# Reading a nanobody interface through side-chain replacements

The target was an Asp23/Gls24 family envelope stress response protein from Streptomyces.

Target sequence: MRGLVGELADVAAGVPGVARLTAVLGSRPVRVEDHDDPPGRHIEVHLAVGPGHHPLQVARAVREAVAEAATTDTPRPVTVAVLITETAARRRTSPVTVMSAPQ

Starting nanobody, numbered sequentially along the chain: QVQLVESGGRLVQTGGSLRLSCAASGDTFSILSMGWFRQAPGKEREFVAAIFGGVDFTYYADSVAGRFTISRDNAKNTVALQMNSLKPEDTAIYYCAARPPRAGWGGSPYWGQGTQVTVSS

In silico complex, binder last:
């Protein structure tokens, strides 16, 4: 049985341009943290971008898809951070973070 | 269920322009995003462009960026792909796709039947 984290992982991995979800040391590729004071849901997604795709566009697409999926079952404002751990240039040392505003 | 019907594919010359259209019908309130994919003979289907959610965020494959523009008319449940500066390598069957919430593009997308675009030298 897949929970929210598993569903969000499927959403993120299915966005064109995502080569794979990536683990950072000590972290799962997708994390969900819910807070009640103040209320909020923060999601972090770590991924590699494949060739033929603009990394920042992929990150924004993932942010939008994950945010939409993550808001369907909570009244909490949702934020999504996308960390790009690898690109086609194969440096793996230049993560990119994209944030959405709470709603 | 959602049904997608593409139209507008035809033969055009290199450098020409073409506009594809896709009409969605059925349970369209469950659609999060719509987009276009294409498949040339002997190749895998590849992503072309998408438009997300209720905002007009658009996203393009590098190979078409700057030449193609996706747009959506939510009142008519249609999505369009304006293709400019066409090249022979754009020759393919173009498929409209729609993504419901919580489904990835590879998960449970709805697909149209495709429309052929042929770009001659």
């Amino acid at each position: 049985m897949r929970g929210l984290v598993g569903e969000l992982a499927d959403v993120a991995a299915g966005v064109p341009g995502v080569a794979r979800l990536t683990a950072v040391l000590g972290s799962r590729p997708v994390r969900v943290e819910d807070h009640d004071d103040p209320p909020g849901r923060h999601i972090e997604v770590h991924l590699a971008v494949g060739p033929g795709h603009h990394p920042l566009q992929v990150a924004r697409a993932v942010r939008e898809a994950v945010a939409e999926a993550a808001t369907t079952d909570t009244p909490r404002p949702v934020t999504v951070a996308v960390l790009i751990t690898e690109t086609a240039a194969r440096r793996r040392t230049s993560p990119v973070t994209v944030m959405s505003a709470p709603q | 269920q959602v049904q997608l019907v593409e139209s507008g594919g035809r033969l055009v010359q290199t450098g020409g322009s073409l506009r594809l259209s896709c009409a969605a019908s059925g349970d369209t309130f469950s659609i999060l995003s719509m987009g276009w994919f294409r498949q040339a003979p002997g190749k895998e289907r590849e992503f072309v462009a998408a438009i997300f959610g209720g905002v007009d965020f658009t996203y393009y494959a590098d190979s078409v960026a700057g030449r193609f523009t996706i747009s959506r008319d939510n009142a008519k449940n249609t999505v369009a792909l304006q293709m400019n500066s066409l090249k022979p390598e754009d020759t393919a069957i173009y498929y409209c796709a729609a993504r419901p919430p919580r489904a990835g593009w590879g998960g449970s997308p709805y697909w149209g039947q495709g429309t052929q675009v042929t770009v001659s030298s």

All structures and effects on binding are computed estimates, untested by experiment.

## Round 1: M34→V

The binder's M34, in CDR1, had no steady contact with the target. With M34→V, predicted binding improved, and the variant became the parent sequence. Valine made no steady contact either, but packing against target E68 passed from binder L32 to P101. The smaller side chain may have acted indirectly, by letting the loops settle differently.

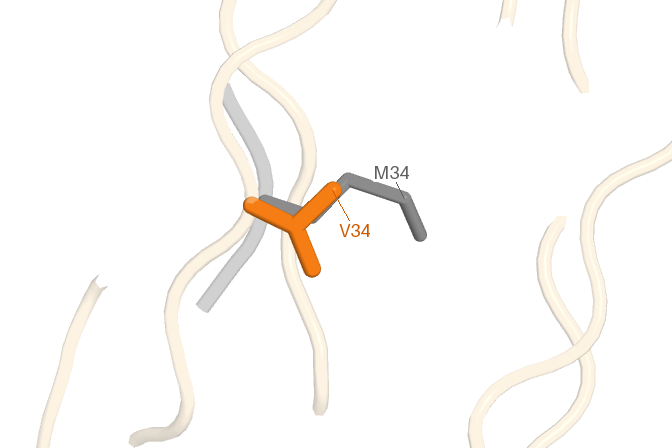
M34→V has no target residue near enough to draw; close-ups show old side chains in gray, new ones in orange and target residues in blue. These views use one predicted model apiece and draw its polar contacts as dashes; the text goes by what most predictions agree on, which may be fewer bonds.

## Round 2: F52→I/R102→N

Binder F52, in CDR2, lay against target A61 and A65. R102, in CDR3, formed salt bridges with target E7 and D73 and hydrogen bonds to T72 and the A69 backbone. Where both replacements were made, modeled affinity was roughly preserved, and the parent sequence stayed. The binder docked differently, with I52 on target V11 and G14 and N102 on A9, so the tie did not make the old contacts dispensable in the original pose.

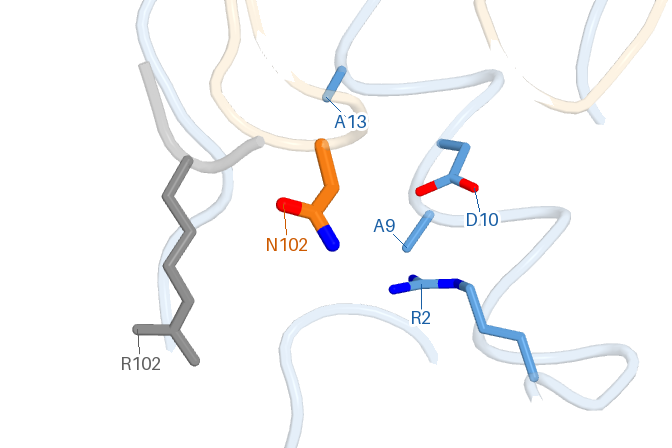
R102→N near target R2, A9, D10 and A13, with the old binder laid onto the new pose.

## Round 3: A103→F/G104→S

In the binder's CDR3, A103 grazed target V11, while G104 brushed D10, V11 and G14. Predicted affinity following the pair turned out higher, and both were carried forward. The new residues still made only glancing contact. Binder F57 left target E64, and W105 lost its backbone hydrogen bond with target G14. The contacts did not explain the gain, although replacing glycine may have stiffened the loop.

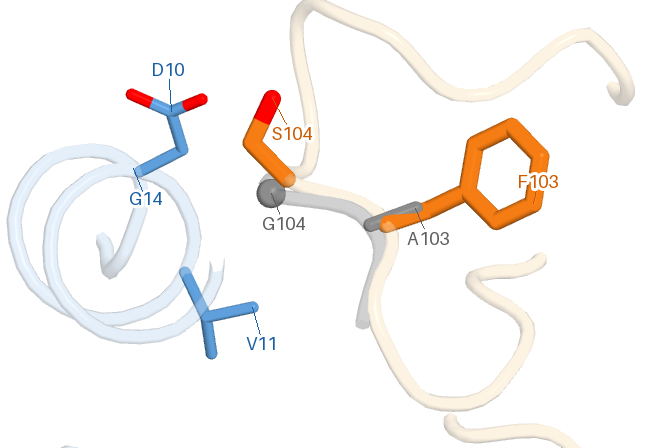
A103→F/G104→S beside target D10, V11 and G14.

## Round 4: L32→K/P101→R

Binder L32, in CDR1, now lacked a steady contact, while P101, in CDR3, rested on target E68. This variant was predicted to bind far less tightly than the parent sequence and was dropped. The pose shifted, placing K32 against target E68 and R101 against T72. Losing proline's rigidity may have outweighed any attraction to this acidic surface, though either replacement could have contributed.

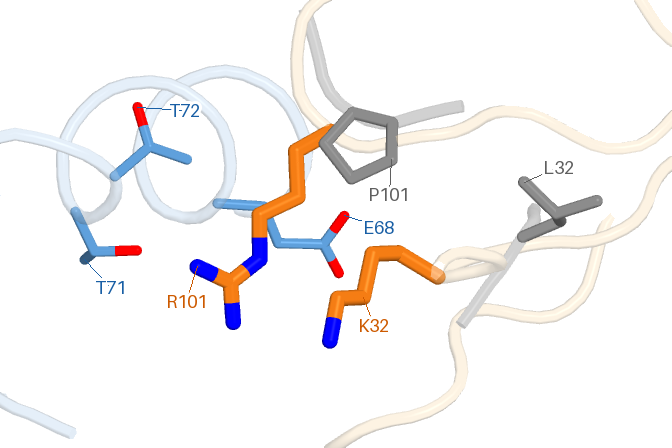
L32→K/P101→R with target E68, T71 and T72.

## Round 5: R102→S

Binder R102 still engaged target E7, A69, T72 and D73. With R102→S, predicted binding weakened sharply, and arginine stayed. No reliable docking emerged. Serine is short and uncharged, so it probably could not span this patch or complement its acids.

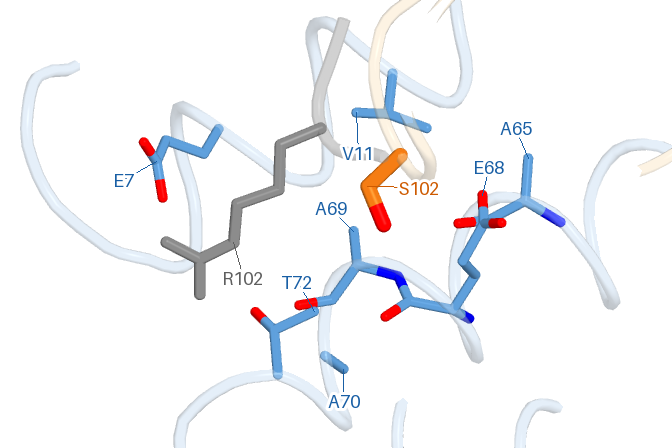
R102→S laid onto the earlier pose, near target E7, A69 and T72.

## Round 6: L32→K/W105→F

Binder L32 had no lasting contact, and W105, in CDR3, sat against target P16. Where this pair was introduced, computed affinity fell steeply, and neither was kept. The binder could not be placed with confidence. A smaller ring may have covered the proline less well, but the lysine's effect could not be separated out.

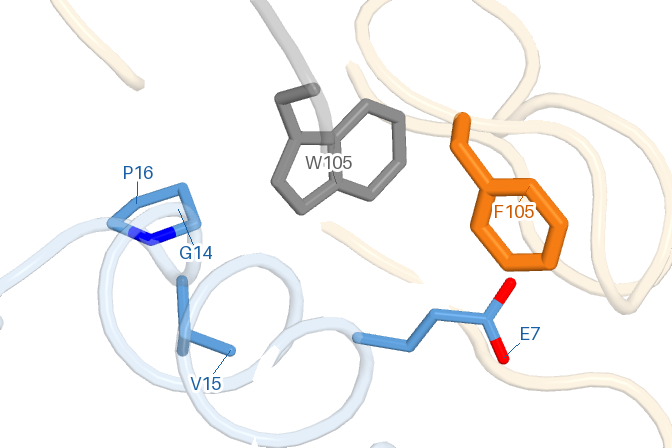
W105→F laid onto the earlier pose, beside target G14, V15 and P16.

## Round 7: S104→R/W105→F

Binder S104 skimmed target D10 and G14, next to the contact between W105 and target P16. Predicted affinity following these replacements turned out much lower, and the parent sequence stood. R104 lay against target G14 and F105 still met P16. Binder F57 regained target E64, but framework F37 lost P16. Thinner aromatic cover around the proline was a plausible cost.

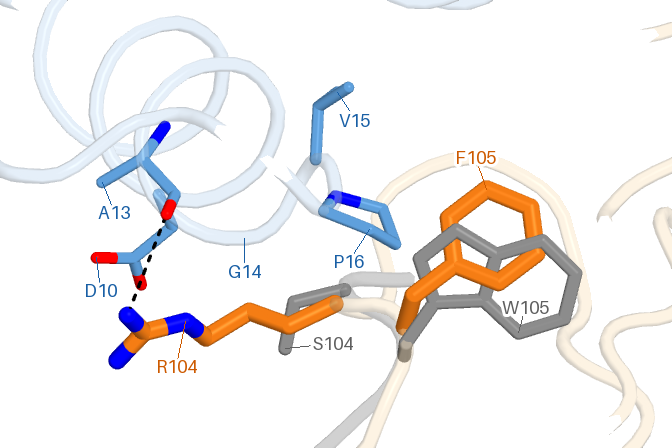
S104→R/W105→F near target D10, G14, V15 and P16.

## Round 8: F52→R

Binder F52 covered A61, E64 and A65 on a target helix. The arginine variant was expected to bind far less tightly than the parent sequence and was set aside. It yielded no dependable pose. Despite the nearby glutamate, the small alanines probably offered a surface better suited to a nonpolar ring than to a charge.

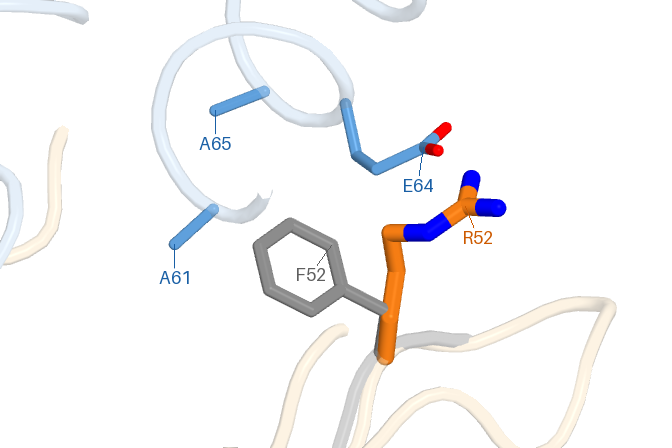
F52→R laid onto the earlier pose, facing target A61, E64 and A65.

## Round 9: R102→L/G107→E

Binder R102 held its salt bridges to target E7 and D73, while G107, also in CDR3, made no steady contact. With both replaced, predicted binding weakened, and the pair was discarded. In a different pose, L102 lay on target A9 and D10, its backbone hydrogen-bonding to D10, and E107 grazed A19. These contacts apparently did not make up for the original arrangement.

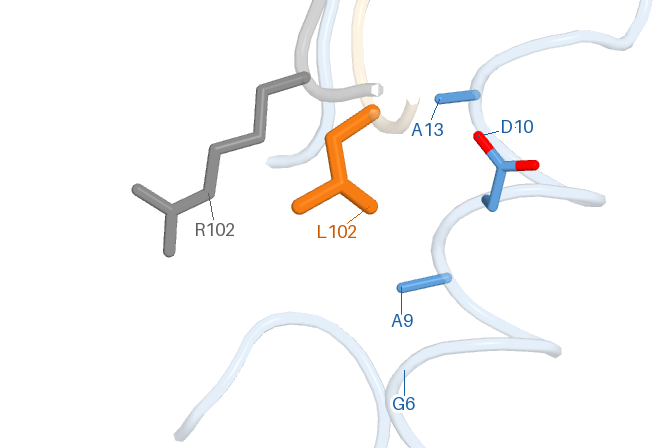
R102→L near target A9 and D10, with the old binder laid onto the new pose.

## Round 10: G54→D/T58→S

In the binder's CDR2, G54 had no steady contact and T58 just reached target Q57. Where these replacements were made, modeled affinity climbed, and both joined the parent sequence. S58 had no lasting contact, and D54 sat near target E68, a normally unfavorable pairing of like charges.

Binder F57 gained packing on target Q57, Y59 traded packing on target P16 for a hydrogen bond to its backbone, and R102 lost its bond to the target A69 backbone. A subtle repositioning of CDR2 may have helped, but neither replacement could be credited alone.

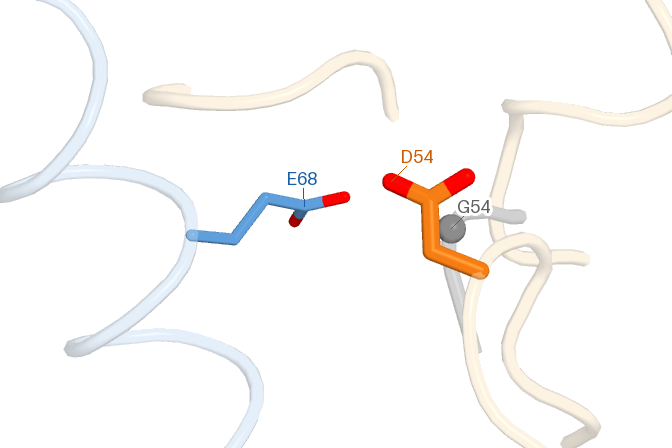
G54→D beside target E68.

## Round 11: R102→L/G107→E

In the updated parent sequence, R102 formed a salt bridge with target E7, lay against A69 and T72, and hydrogen-bonded to T72. Binder G107 remained without a steady partner. Predicted affinity following this pair turned out far lower, and it was not kept. This time no convincing pose appeared. Leucine can neither pair with an acid nor donate a side-chain hydrogen bond, which likely mattered, though E107 may have shared the blame.

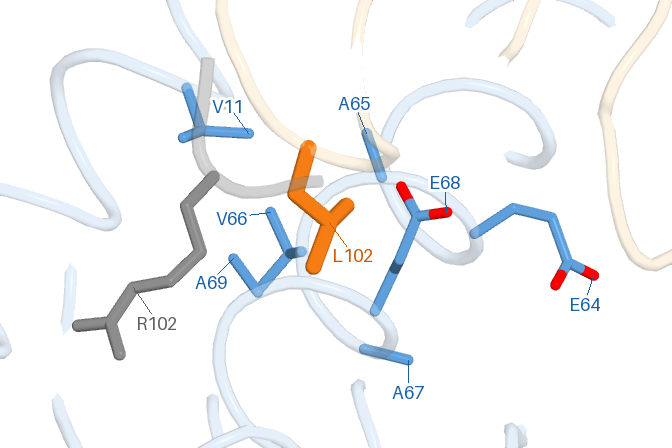
R102→L laid onto the earlier pose, near target V11, A65, E68 and A69.

## Round 12: P101→R

Binder P101 rested against target E68. This variant was predicted to bind much less tightly than the parent sequence, so proline stayed. The pose shifted, and R101 only brushed target D10. Binder R99 lost its salt bridge with target E68 and moved against G14, while R102 lost target E7 and A69. Proline had probably held the loop in a shape that served both arginines.

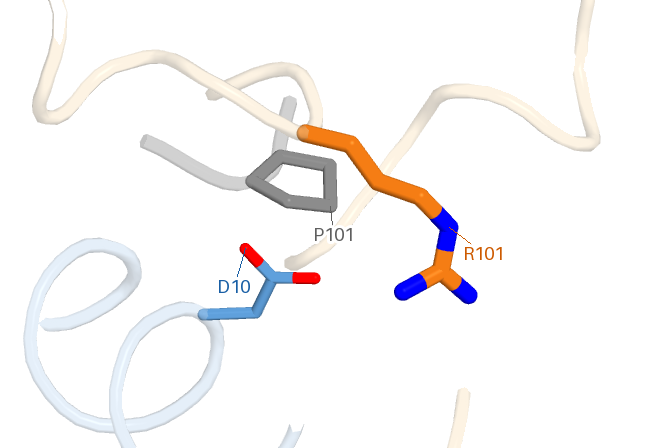
P101→R near target D10, with the old binder laid onto the new pose.

## Round 13: D54→R/Y59→E

Binder D54 sat near the like-charged target E68. Y59, also in CDR2, hydrogen-bonded to the target P16 backbone and lay against Q57 and A61. With these replacements, computed binding weakened greatly, and both were rejected. No trustworthy pose remained. Exchanging tyrosine's ring and hydroxyl for a carboxylate may have cost more than any relief of repulsion at position 54.

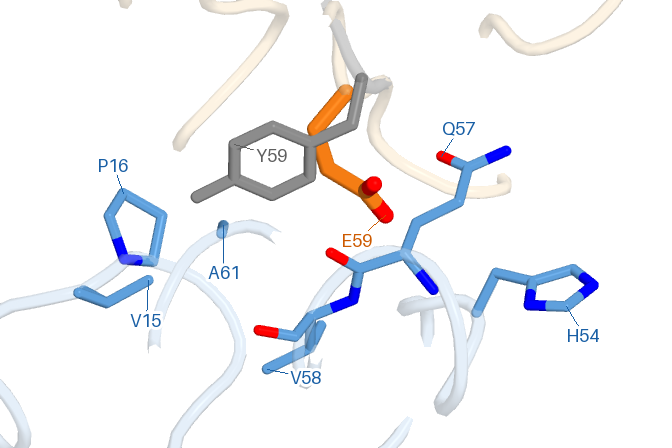
Y59→E laid onto the earlier pose, among target P16, Q57, V58 and A61.

## Round 14: R102→Y

Binder R102 linked target E7 with A69 and T72. Where tyrosine took its place, predicted affinity dropped sharply, and the parent sequence was retained. The binder docked differently: Y102 hydrogen-bonded to target R2, lay on A9 and D10, and bonded to D10 through its backbone. Bulk and a hydroxyl seemed a poor substitute for positive charge.

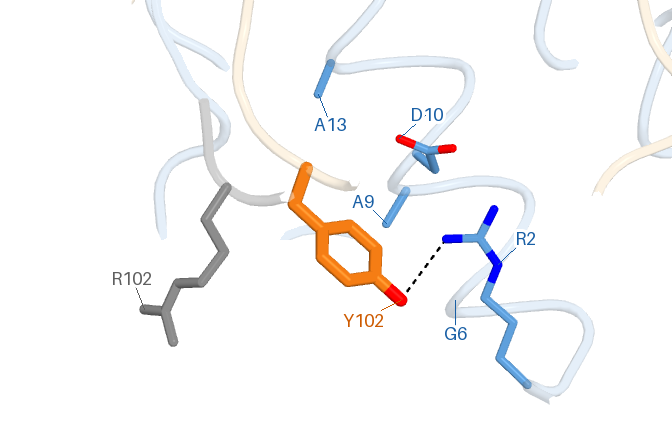
R102→Y near target R2, A9 and D10, with the old binder laid onto the new pose.

## Round 15: R102→A

This replacement trimmed the binder side chain that reached target E7, A69 and T72 to a methyl group. Modeled affinity turned out far lower, and arginine stayed. In a shifted pose, A102 only grazed target V11 and A69. This suggested that arginine actively anchored the loop.

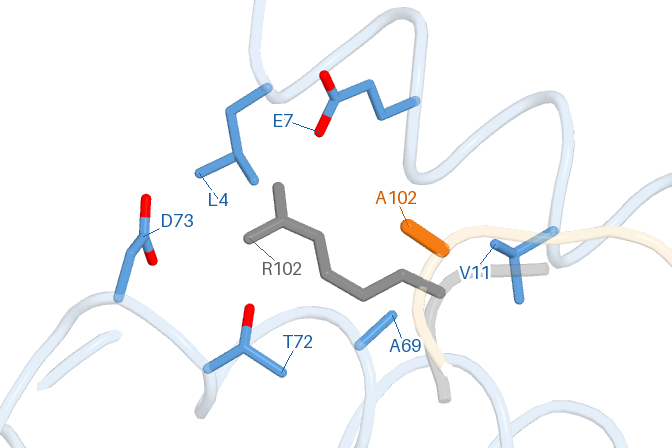
R102→A with target E7, V11, A69 and T72.

## Round 16: V55→P/P101→R

Binder V55, in CDR2, leaned on target E64, and P101 on E68. The double variant was expected to bind far less tightly than the parent sequence and was dropped. The pose shifted, and P55 had no steady contact.

R101 formed a salt bridge with target E68, but binder R99 lost its own, instead bonding to the target backbone at V11 and G14. Binder L32 gained target A65, while R102 again lost E7 and A69. One new ion pair apparently could not repay the disruption, to which P55 may have added.

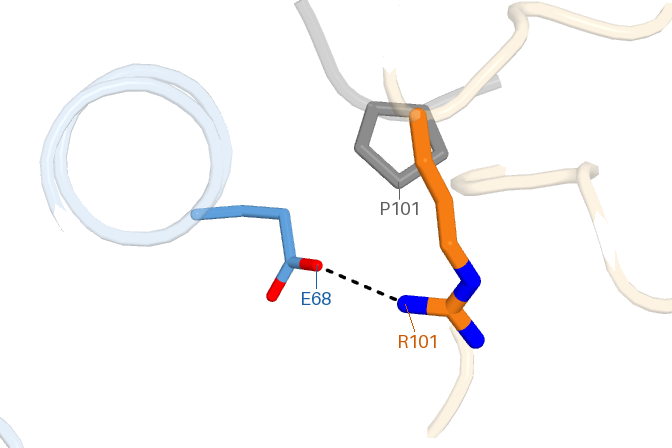
P101→R beside target E68.

## Round 17: W105→F

Binder W105 lay against target P16. With W105→F alone, predicted binding weakened markedly, and tryptophan stayed. The model settled on no reliable pose. Together with rounds 6 and 7, this suggested that the site needed tryptophan's broad ring system rather than just any aromatic.

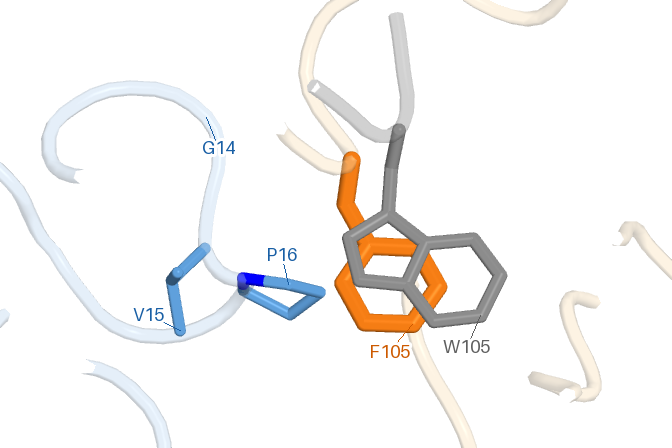
W105→F laid onto the earlier pose, near target G14, V15 and P16.

## Round 18: D56→K/F57→Y

In the binder's CDR2, D56 just touched target R60, and F57 lay across target Q57, R60 and A61. Where both were replaced, computed affinity fell steeply, and neither was kept. The pose became uncertain. Lysine may have been repelled by R60, or the added hydroxyl may have fitted poorly; the pair could not distinguish these causes.

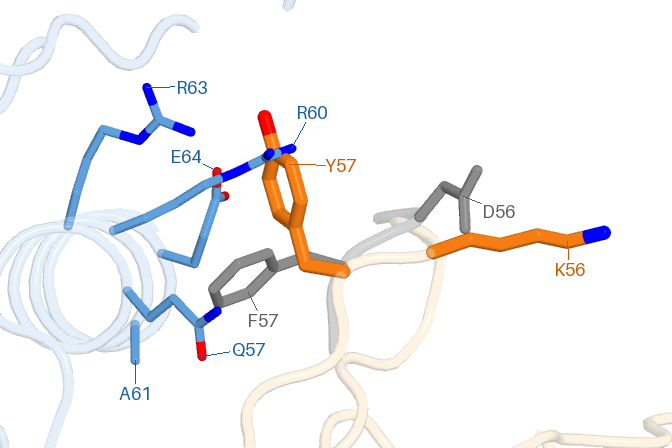
D56→K/F57→Y laid onto the earlier pose, facing target Q57, R60, A61 and E64.

## What the predictions favor

The best design came from round 10 and carried M34→V/G54→D/T58→S/A103→F/G104→S. It was predicted to bind far better than the starting nanobody, with moderate confidence in the modeled interface.

Final sequence: QVQLVESGGRLVQTGGSLRLSCAASGDTFSILSVGWFRQAPGKEREFVAAIFGDVDFSYYADSVAGRFTISRDNAKNTVALQMNSLKPEDTAIYYCAARPPRFSWGGSPYWGQGTQVTVSS

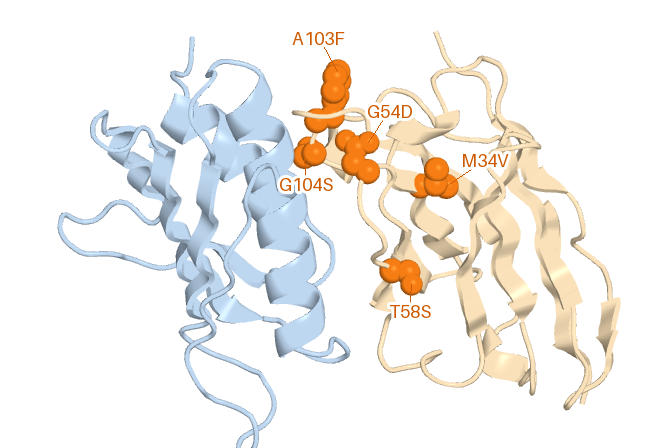
The final complex, with the target pale blue, the binder pale orange and side chains that differ from the start as orange spheres.

The predictions favored aromatic cover over the target's small nonpolar residues. Binder F37, F47 and especially W105 surrounded target P16. Binder F52, F57 and Y59 covered the target helix from Q57 to A65, with Y59 also bonding to the P16 backbone. In the framework, Y60 hydrogen-bonded to target Q57 and D62 to the target backbone from G52 to H54, although F37, F47, Y60 and D62 were never varied.

The target's acids favored well-placed positive charges: binder R102 for E7 and R99 for E68, apparently positioned by P101. Uncharged residues at 102, arginine at 52 or 101, and phenylalanine at 105 are best avoided, as are the pairs that altered Y59 or F57. The predicted gains came from positions with little direct contact, so the models favor keeping these anchors and adjusting the residues around them.